A phenylalanine near the end of the chain is the most distinctive residue of this site on a HEAT repeat protein from Nocardiopsaceae, and all three CDRs of the starting nanobody converge on it. Every structure and outcome described here is computed, and none rests on a binding measurement.

Target sequence: MRYEEPERFEREDLARAQMSGDAGEVCSVLIGLVFHDGDWKWLQDTCLGLMDHDAGEVRTCAVTGMGHIARMYGNIEKDVVTHALERMRMDSKTAGAAENALEDIHIFSS

Starting nanobody: QVQLQESGGGLVQPGGSLRLSCAASGTLVSETALGWYRQAPGKERELVASIAIKGKIKYAESVEGRFTISRDNVKNTLYLQMNSLKPEDTAMYYCRDLKRLSWGQGTQVTVSS

This is the structural model for those sequences.
């Protein structure tokens, strides 16, 4: 079974989605960028910023995106990201996603 | 549905070499994240090596420099080349599709004089 790739987006699509206030659109664009953008550092920093978003759905997809960055690229600033993910474990909306992302970092990142 | 089949295990003397293979179906090794794990009797499975989707490789400290993970997109197969084997490497070795979270059945590696 072939895994379906997320739709291609550009960084300006994320800015537009954030201004619209549509959490679902923010998450779709963010995950698409994680899969296609190629700049793991920019993607990491973008996810870190969105972990503070007011909407729980956006925080959760930012946390999920962090795990995807590790799985996709193997690169992450491990100390910074682990600290942020441990904080996200304390939020009931993001705790499960944070545990999954921490596992991905353990598996793929030095 | 992902299926993974390991082979290449066996009995080998300390200092010897083995190459493990993991034939995949239902997934493409070029499009997924993959890893080798091992489990000694009475121990938990531990990560030995991983390949991220874009190809970055990580090794467990205990095997770095001795083991090499690789994939062959034509044969759709993941490999683990194991050199300088030690008695401590004795375990059942499993491959895993880390995107779909699927396991193979395992292949036994025994390092003994």
């Amino acid at each position: 079974m072939r895994y379906e790739e997320p739709e291609r987006f550009e960084r300006e699509d994320l800015a537009r989605a954030q201004m619209s206030g549509d959490a679902g659109e923010v998450c779709s664009v963010l995950i698409g960028l994680v899969f296609h953008d190629g700049d793991w550092k920019w993607l990491q920093d973008t996810c870190l910023g969105l972990m503070d978003h007011d909407a729980g759905e956006v925080r959760t997809c930012a946390v999920t995106g962090m795990g995807h960055i590790a799985r996709m690229y193997g690169n992450i600033e491990k100390d910074v990201v682990t600290h942020a993910l441990e904080r996200m474990r304390m939020d009931s909306k993001t705790a499960g996603a944070a545990e999954n992302a921490l596992e991905d970092i353990h598996i793929f990142s030095s | 549905q992902v299926q993974l089949q390991e082979s290449g295990g066996g009995l080998v003397q300390p200092g010897g070499s083995l190459r493990l293979s993991c034939a995949a179906s239902g997934t493409l090794v070029s499009e997924t994240a993959l890893g080798w794990y091992r489990q000694a009797p009475g121990k938990e499975r531990e990560l030995v090596a991983s390949i991220a989707i874009k190809g970055k490789i990580k090794y467990a400290e205990s095997v770095e420099g001795r083991f090499t993970i690789s994939r062959d997109n034509v044969k759709n197969t993941l490999y683990l080349q194991m050199n300088s084997l030690k008695p401590e490497d004795t375990a059942m070795y499993y491959c895993r599709d880390l995107k779909r979270l699927s396991w193979g059945q395992g292949t036994q590696v025994t390092v003994s004089s």

Numbering runs sequentially along each chain, without an antibody scheme. The phenylalanine, target Phe108, forms a hydrophobic patch with Ile107, which binder Ala33, Leu47, Ser50, Ala52, Lys58 and Leu98 surround. CDR2 also makes backbone hydrogen bonds with target Arg71 and Met72, while CDR3 reaches target Tyr3.

## Candidate 1: positions 53, 98 and 99

Changing isoleucine 53 to tyrosine, leucine 98 to threonine and lysine 99 to arginine leaves predicted binding about the same. Tyr53 keeps the isoleucine's contacts, while Thr98 holds target Ile107 but loses Phe108, as does binder Lys58. Arg99 leaves target Tyr3 for a salt bridge with Asp104 and a hydrogen bond to the Asn100 backbone, although it lies against the like-charged Arg71. Binder Asp97 gains a salt bridge with that arginine. Polar gains may offset lost packing, and the starting design is retained.

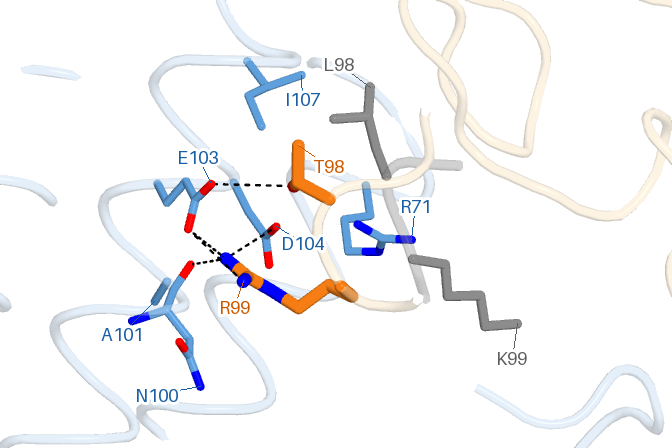
Lysine 99 to arginine and leucine 98 to threonine near target Arg71, Asp104 and Ile107, with the old binder overlaid on the new pose, old side chains gray, new ones orange and target residues blue. Dashes in these pictures mark polar contacts in a single prediction; the text counts only contacts that most of the models share.

## Candidate 2: positions 51, 52 and 53

With isoleucine 51 to leucine, alanine 52 to serine and isoleucine 53 to methionine, the nanobody is predicted to bind far worse. In the original CDR2, Ile51 grazes target Phe108, Ala52 rests against it and Ile53 lies on Met72. The variant cannot be placed reliably, and this candidate alone does not separate the three effects.

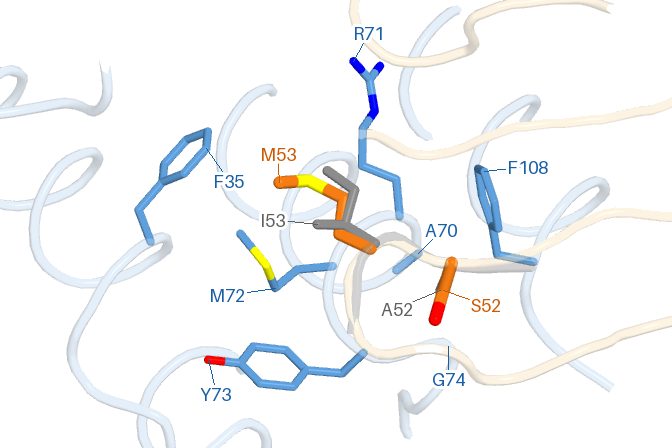
Alanine 52 to serine and isoleucine 53 to methionine beside target Arg71, Met72 and Phe108.

## Candidate 3: position 52

Substituting alanine 52 to threonine makes predicted binding far worse. The alanine's methyl group meets target Phe108, and a branched side chain may not fit in this sequence context, though no dependable model is available to confirm it.

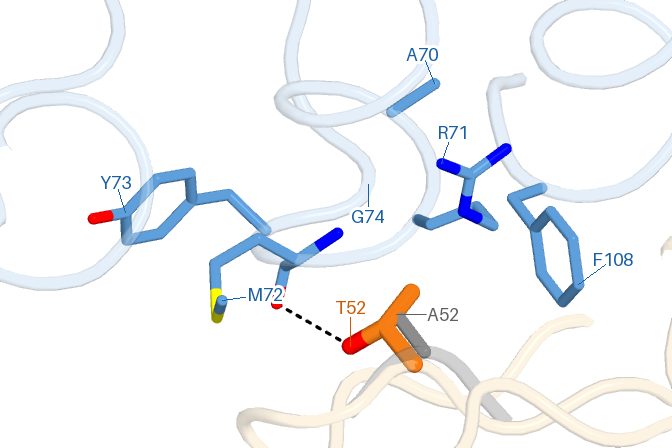
Alanine 52 to threonine among target Arg71, Tyr73 and Phe108.

## Candidate 4: position 54

The candidate carrying lysine 54 to asparagine is predicted to bind far worse. Lys54 of CDR2 lies along target Met72 and Tyr73 and shares a backbone hydrogen bond with Met72. The new arrangement is uncertain, but a short, polar asparagine probably cannot replace the lysine's long hydrocarbon stem.

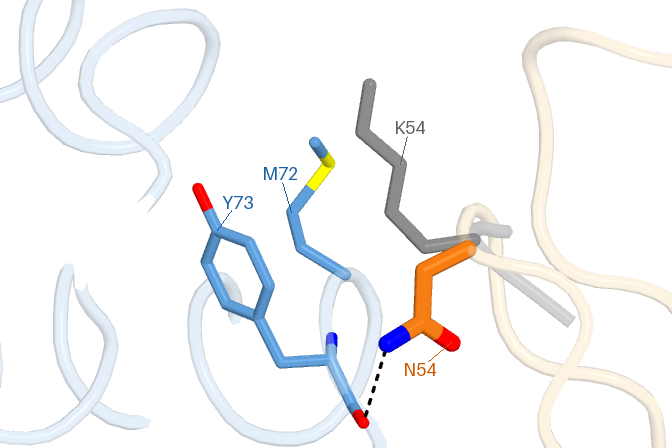
Lysine 54 to asparagine beside target Met72 and Tyr73.

## Candidate 5: position 50

Serine 50 to valine gives far worse predicted binding. This CDR2 serine hydrogen-bonds to the backbone of target Ile107 and touches Phe108. Valine removes the hydroxyl and adds bulk, either of which could explain why no convincing complex emerges.

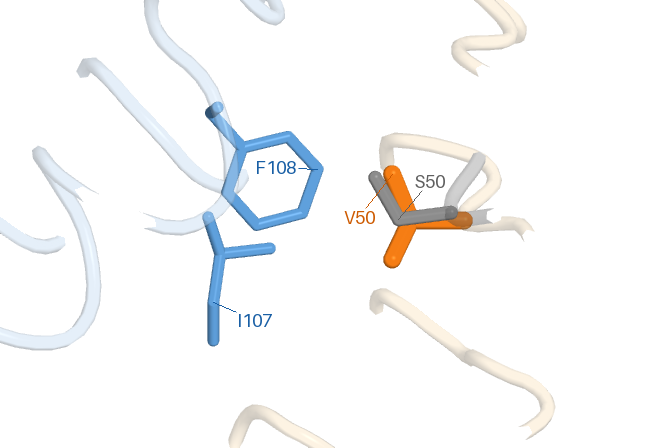
Serine 50 to valine next to target Ile107 and Phe108.

## Candidate 6: position 96

After a change of arginine 96 to histidine in CDR3, the design is predicted to bind far worse. Arg96 only brushes target Glu103, whereas His96 has no lasting contact, and binder Arg100 loses target Tyr3. These small changes hardly explain so large an effect, although lost attraction to the glutamate may contribute.

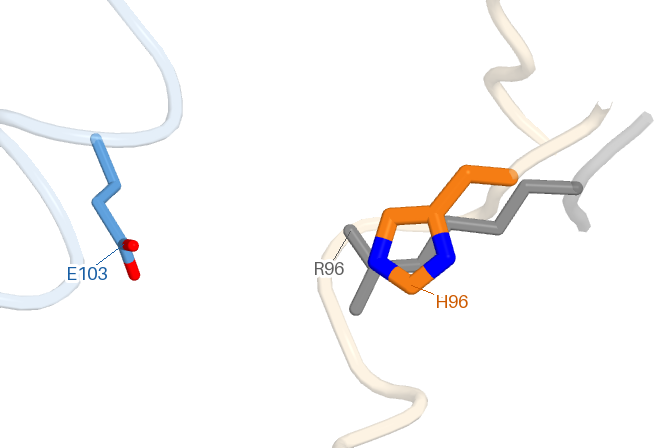
Arginine 96 to histidine near target Glu103.

## Candidate 7: position 52

Alanine 52 to serine, now alone, yields a design predicted to bind far worse. Its placement is unresolved, but a hydroxyl may be poorly accommodated where the methyl group meets target Phe108. This substitution could by itself account for candidate 2.

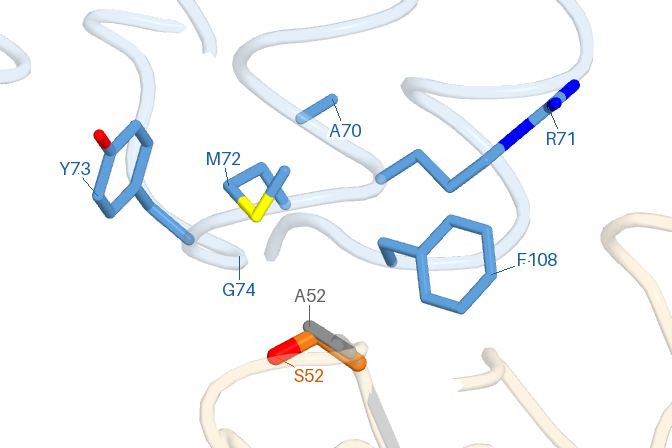
Alanine 52 to serine among target Met72, Tyr73 and Phe108.

## Candidate 8: position 33

Predicted binding is far worse with alanine 33 to aspartate. Ala33 of CDR1 sits against target Arg71 and Phe108, and the variant has no trustworthy bound model. Burying a carboxylate beside the aromatic ring plausibly costs more than pairing with the arginine could return.

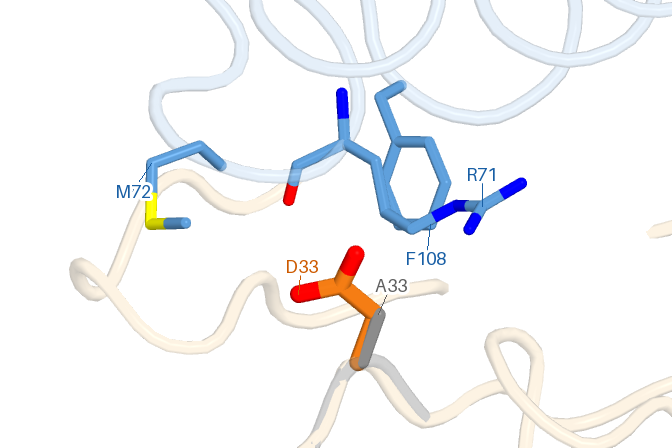
Alanine 33 to aspartate, overlaid on the earlier pose, with target Arg71, Met72 and Phe108.

## Candidate 9: position 26

Glycine 26 to asparagine leaves predicted binding essentially unchanged. Neither residue engages the target steadily from this CDR1 position. Binder Arg100 loses target Tyr3, which suggests that this contact matters little. The starting design remains the best design so far.

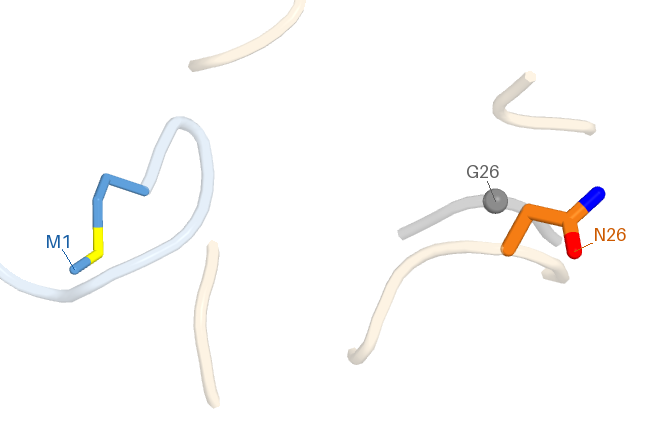
Glycine 26 to asparagine with target Met1.

## Candidate 10: position 50

With serine 50 to arginine, the nanobody is predicted to bind far worse. A long, charged side chain replaces a small one tucked against target Ile107 and Phe108, and the complex becomes ill defined. Together with the valine result, this suggests that space here is tight.

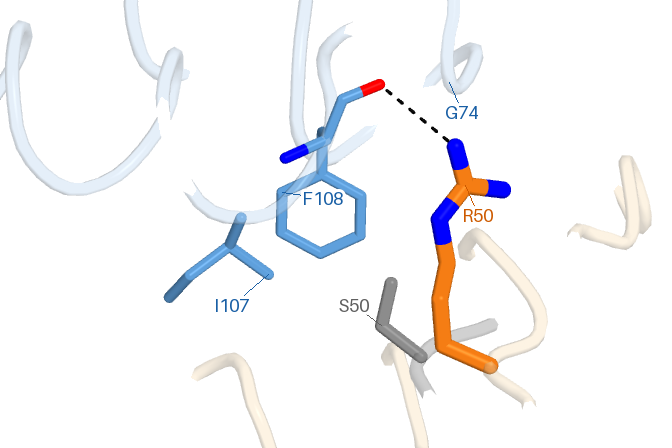
Serine 50 to arginine near target Gly74, Ile107 and Phe108.

## Candidate 11: positions 26, 56 and 100

Combining glycine 26 to valine, lysine 56 to alanine and arginine 100 to lysine makes predicted binding far worse. Beforehand, Gly26 has no stable partner, Lys56 of CDR2 covers target Gly74, and Arg100 of CDR3 meets target Tyr3. Shortening Lys56 may remove useful packing, but without a reliable structure or single substitutions the cause remains open.

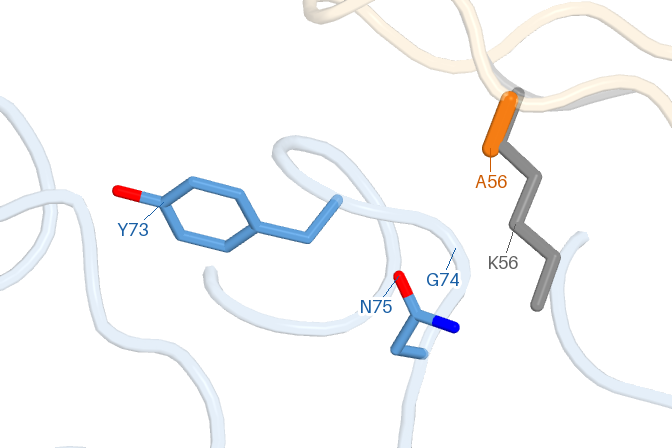
Lysine 56 to alanine beside target Tyr73, Gly74 and Asn75.

## Candidate 12: positions 50, 58 and 98

The candidate with serine 50 to arginine, lysine 58 to asparagine and leucine 98 to tyrosine is predicted to bind far worse. All three original residues touch target Phe108, and Lys58 also hydrogen-bonds to the backbones of target His106 and Ser109. The new contacts cannot be established. Since Arg50 is damaging alone, little follows about the other two.

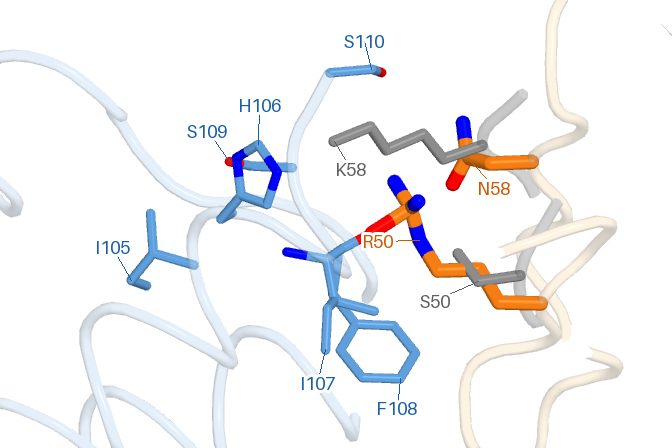
Lysine 58 to asparagine and serine 50 to arginine along target Ile105 to Ser110.

## Candidate 13: position 100

Arginine 100 to tyrosine produces a design predicted to bind worse. The tyrosine gives up the contact with target Tyr3 and finds no replacement, while binder Ala33 loses target Arg71. Given candidate 9, the second loss may be the more important.

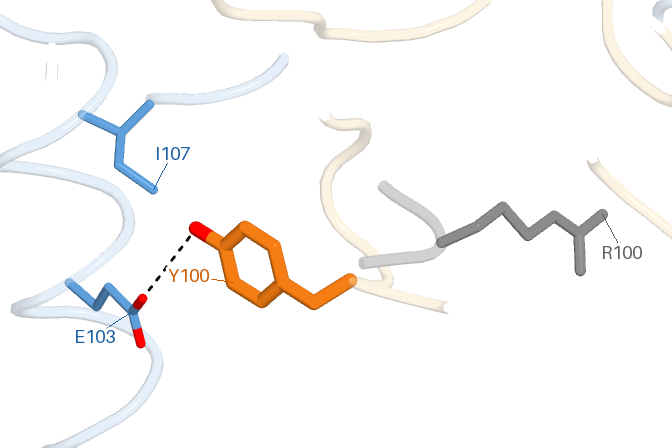
Arginine 100 to tyrosine with target Glu103 and Ile107, the old binder overlaid on the new pose.

## Candidate 14: position 98

With leucine 98 to valine, the nanobody is predicted to bind better and becomes the best design so far. Val98 keeps both target Ile107 and Phe108, although binder Arg100 again loses target Tyr3. A compact hydrophobic residue may seat CDR3 more comfortably on this patch. The similarly shaped but polar threonine of candidate 1, introduced with other substitutions, retains only Ile107.

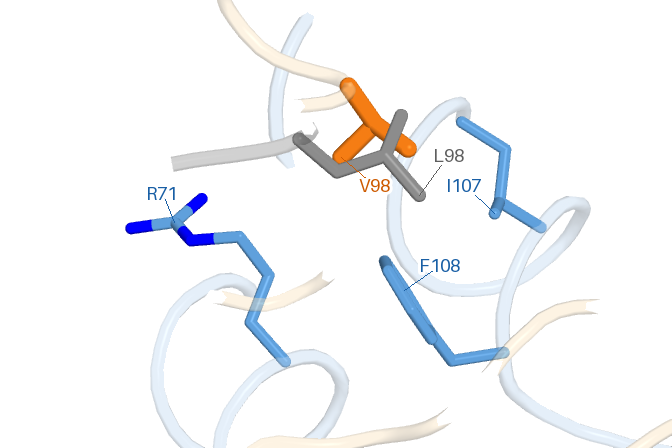
Leucine 98 to valine with target Arg71, Ile107 and Phe108.

## Candidate 15: position 56

Added to the Val98 design, lysine 56 to leucine makes predicted binding worse. Leucine preserves the lysine's contacts with target Gly74 and Asn75 and adds Tyr73, so contacts do not explain the result. A flexible, charged residue may better suit this loop, and the lysine stays.

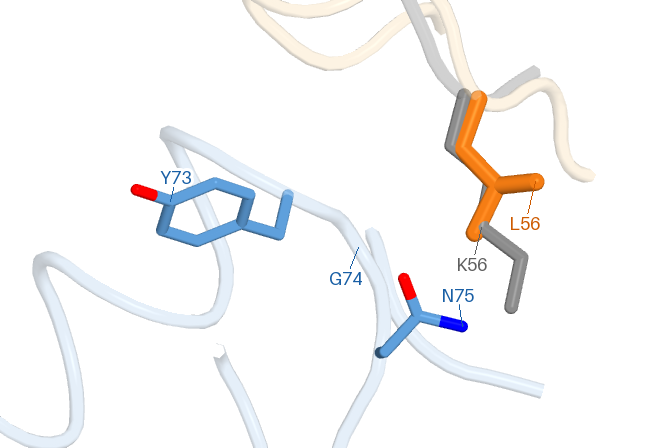
Lysine 56 to leucine against target Tyr73, Gly74 and Asn75.

## Candidate 16: position 101

The candidate with leucine 101 to aspartate is predicted to bind better than the Val98 design and is carried forward. Neither side chain has a persistent target contact, though binder Ile53 now leans on target Arg71. The benefit is presumably indirect, through the shape or charge of CDR3.

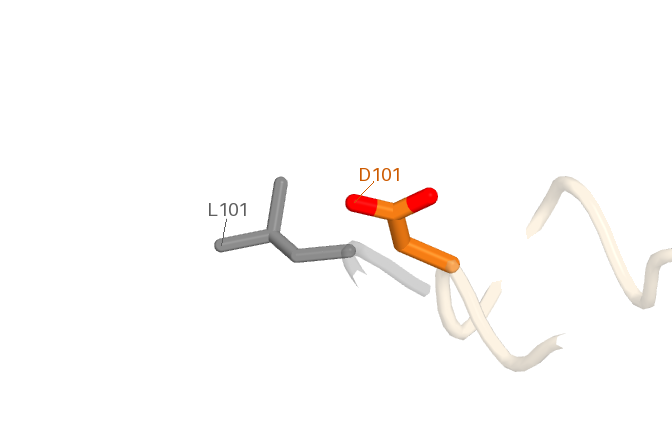
Leucine 101 to aspartate, the old binder overlaid on the new pose, with no target residue close enough to draw.

## Candidate 17: positions 32, 52 and 99

Threonine 32 to serine, alanine 52 to threonine and lysine 99 to threonine together give better predicted binding, and all are kept. In the preceding design, Ala52 rests on target Tyr73. Thr52 also reaches Arg71 and Phe108 and hydrogen-bonds to the Met72 backbone. Position 32 stays out of steady contact, and position 99, which skimmed target Tyr3 and Arg71, now skims only Arg71. Binder Lys56 gains target Tyr73, while Ile53 loses its packing against Arg71.

Thr52 is an appealing explanation, yet the same substitution is strongly unfavorable in candidate 3. Its value apparently depends on the accompanying or earlier substitutions, and it cannot take sole credit.

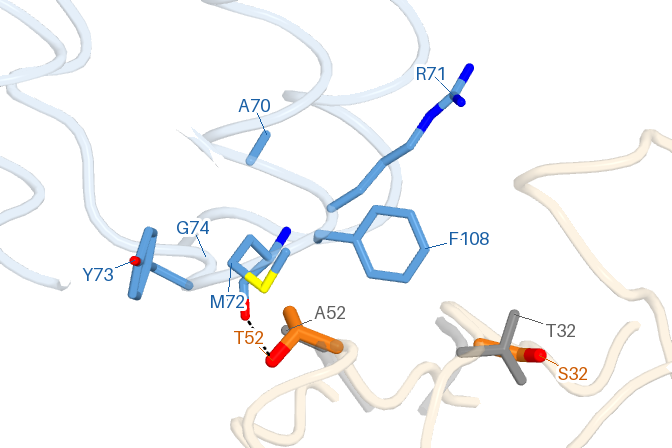
Alanine 52 to threonine and threonine 32 to serine with target Arg71, Met72, Tyr73 and Phe108.

## Candidate 18: positions 50, 52 and 54

With serine 50 to aspartate, threonine 52 to glycine and lysine 54 to glutamate, the nanobody is predicted to bind far worse than the best design so far. The replaced residues hydrogen-bond to the backbone of target Ile107 or Met72 and together cover Tyr73 and Phe108. No credible complex results, perhaps because glycine removes packing while the acids face hydrophobic groups and backbone carbonyls.

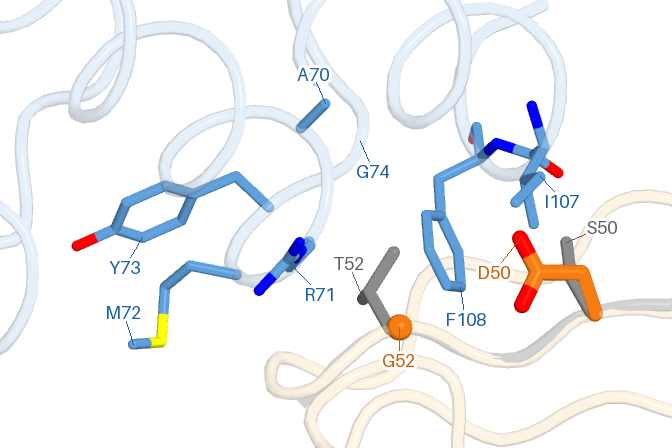
Threonine 52 to glycine and serine 50 to aspartate, overlaid on the earlier pose, with target Met72, Ile107 and Phe108.

## The resulting design and the preferences of the site

Candidate 17 is the best overall and is predicted to bind far better than the start. It carries Ser32, Thr52, Val98, Thr99 and Asp101, and its interface is modelled with confidence.

Final sequence: QVQLQESGGGLVQPGGSLRLSCAASGTLVSESALGWYRQAPGKERELVASITIKGKIKYAESVEGRFTISRDNVKNTLYLQMNSLKPEDTAMYYCRDVTRDSWGQGTQVTVSS

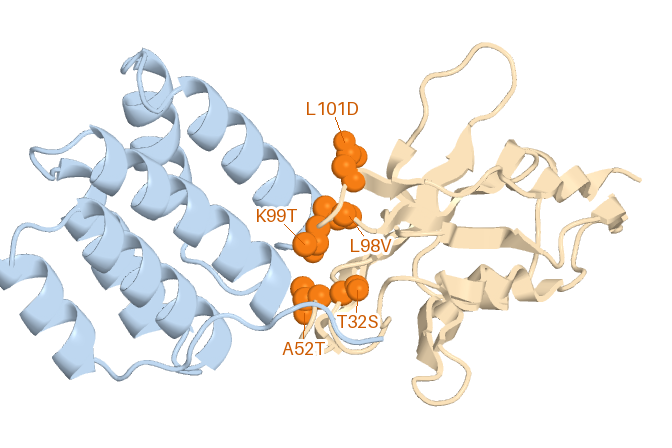
The final complex, with the target pale blue, the binder pale orange and side chains that differ from the start as orange spheres.

The predictions favor compact binder residues around target Ile107 and Phe108: alanine at 33, a hydrogen-bonding serine at 50 and hydrophobic valine at 98, flanked by Leu47 and Lys58. Along target Arg71 to Asn75, they favor backbone pairing through positions 53 and 54, with long lysine side chains at 54 and 56. Arginine is preferred at 96, where it ultimately forms a salt bridge with target Glu103, and aspartate at 101 appears to help indirectly. Threonine suits position 52 only in the later sequence context.

The predictions argue against bulk or charge at 50, an acid at 33, shorter side chains at 54 and 56, tyrosine at 100, and serine or threonine at 52 without supporting substitutions.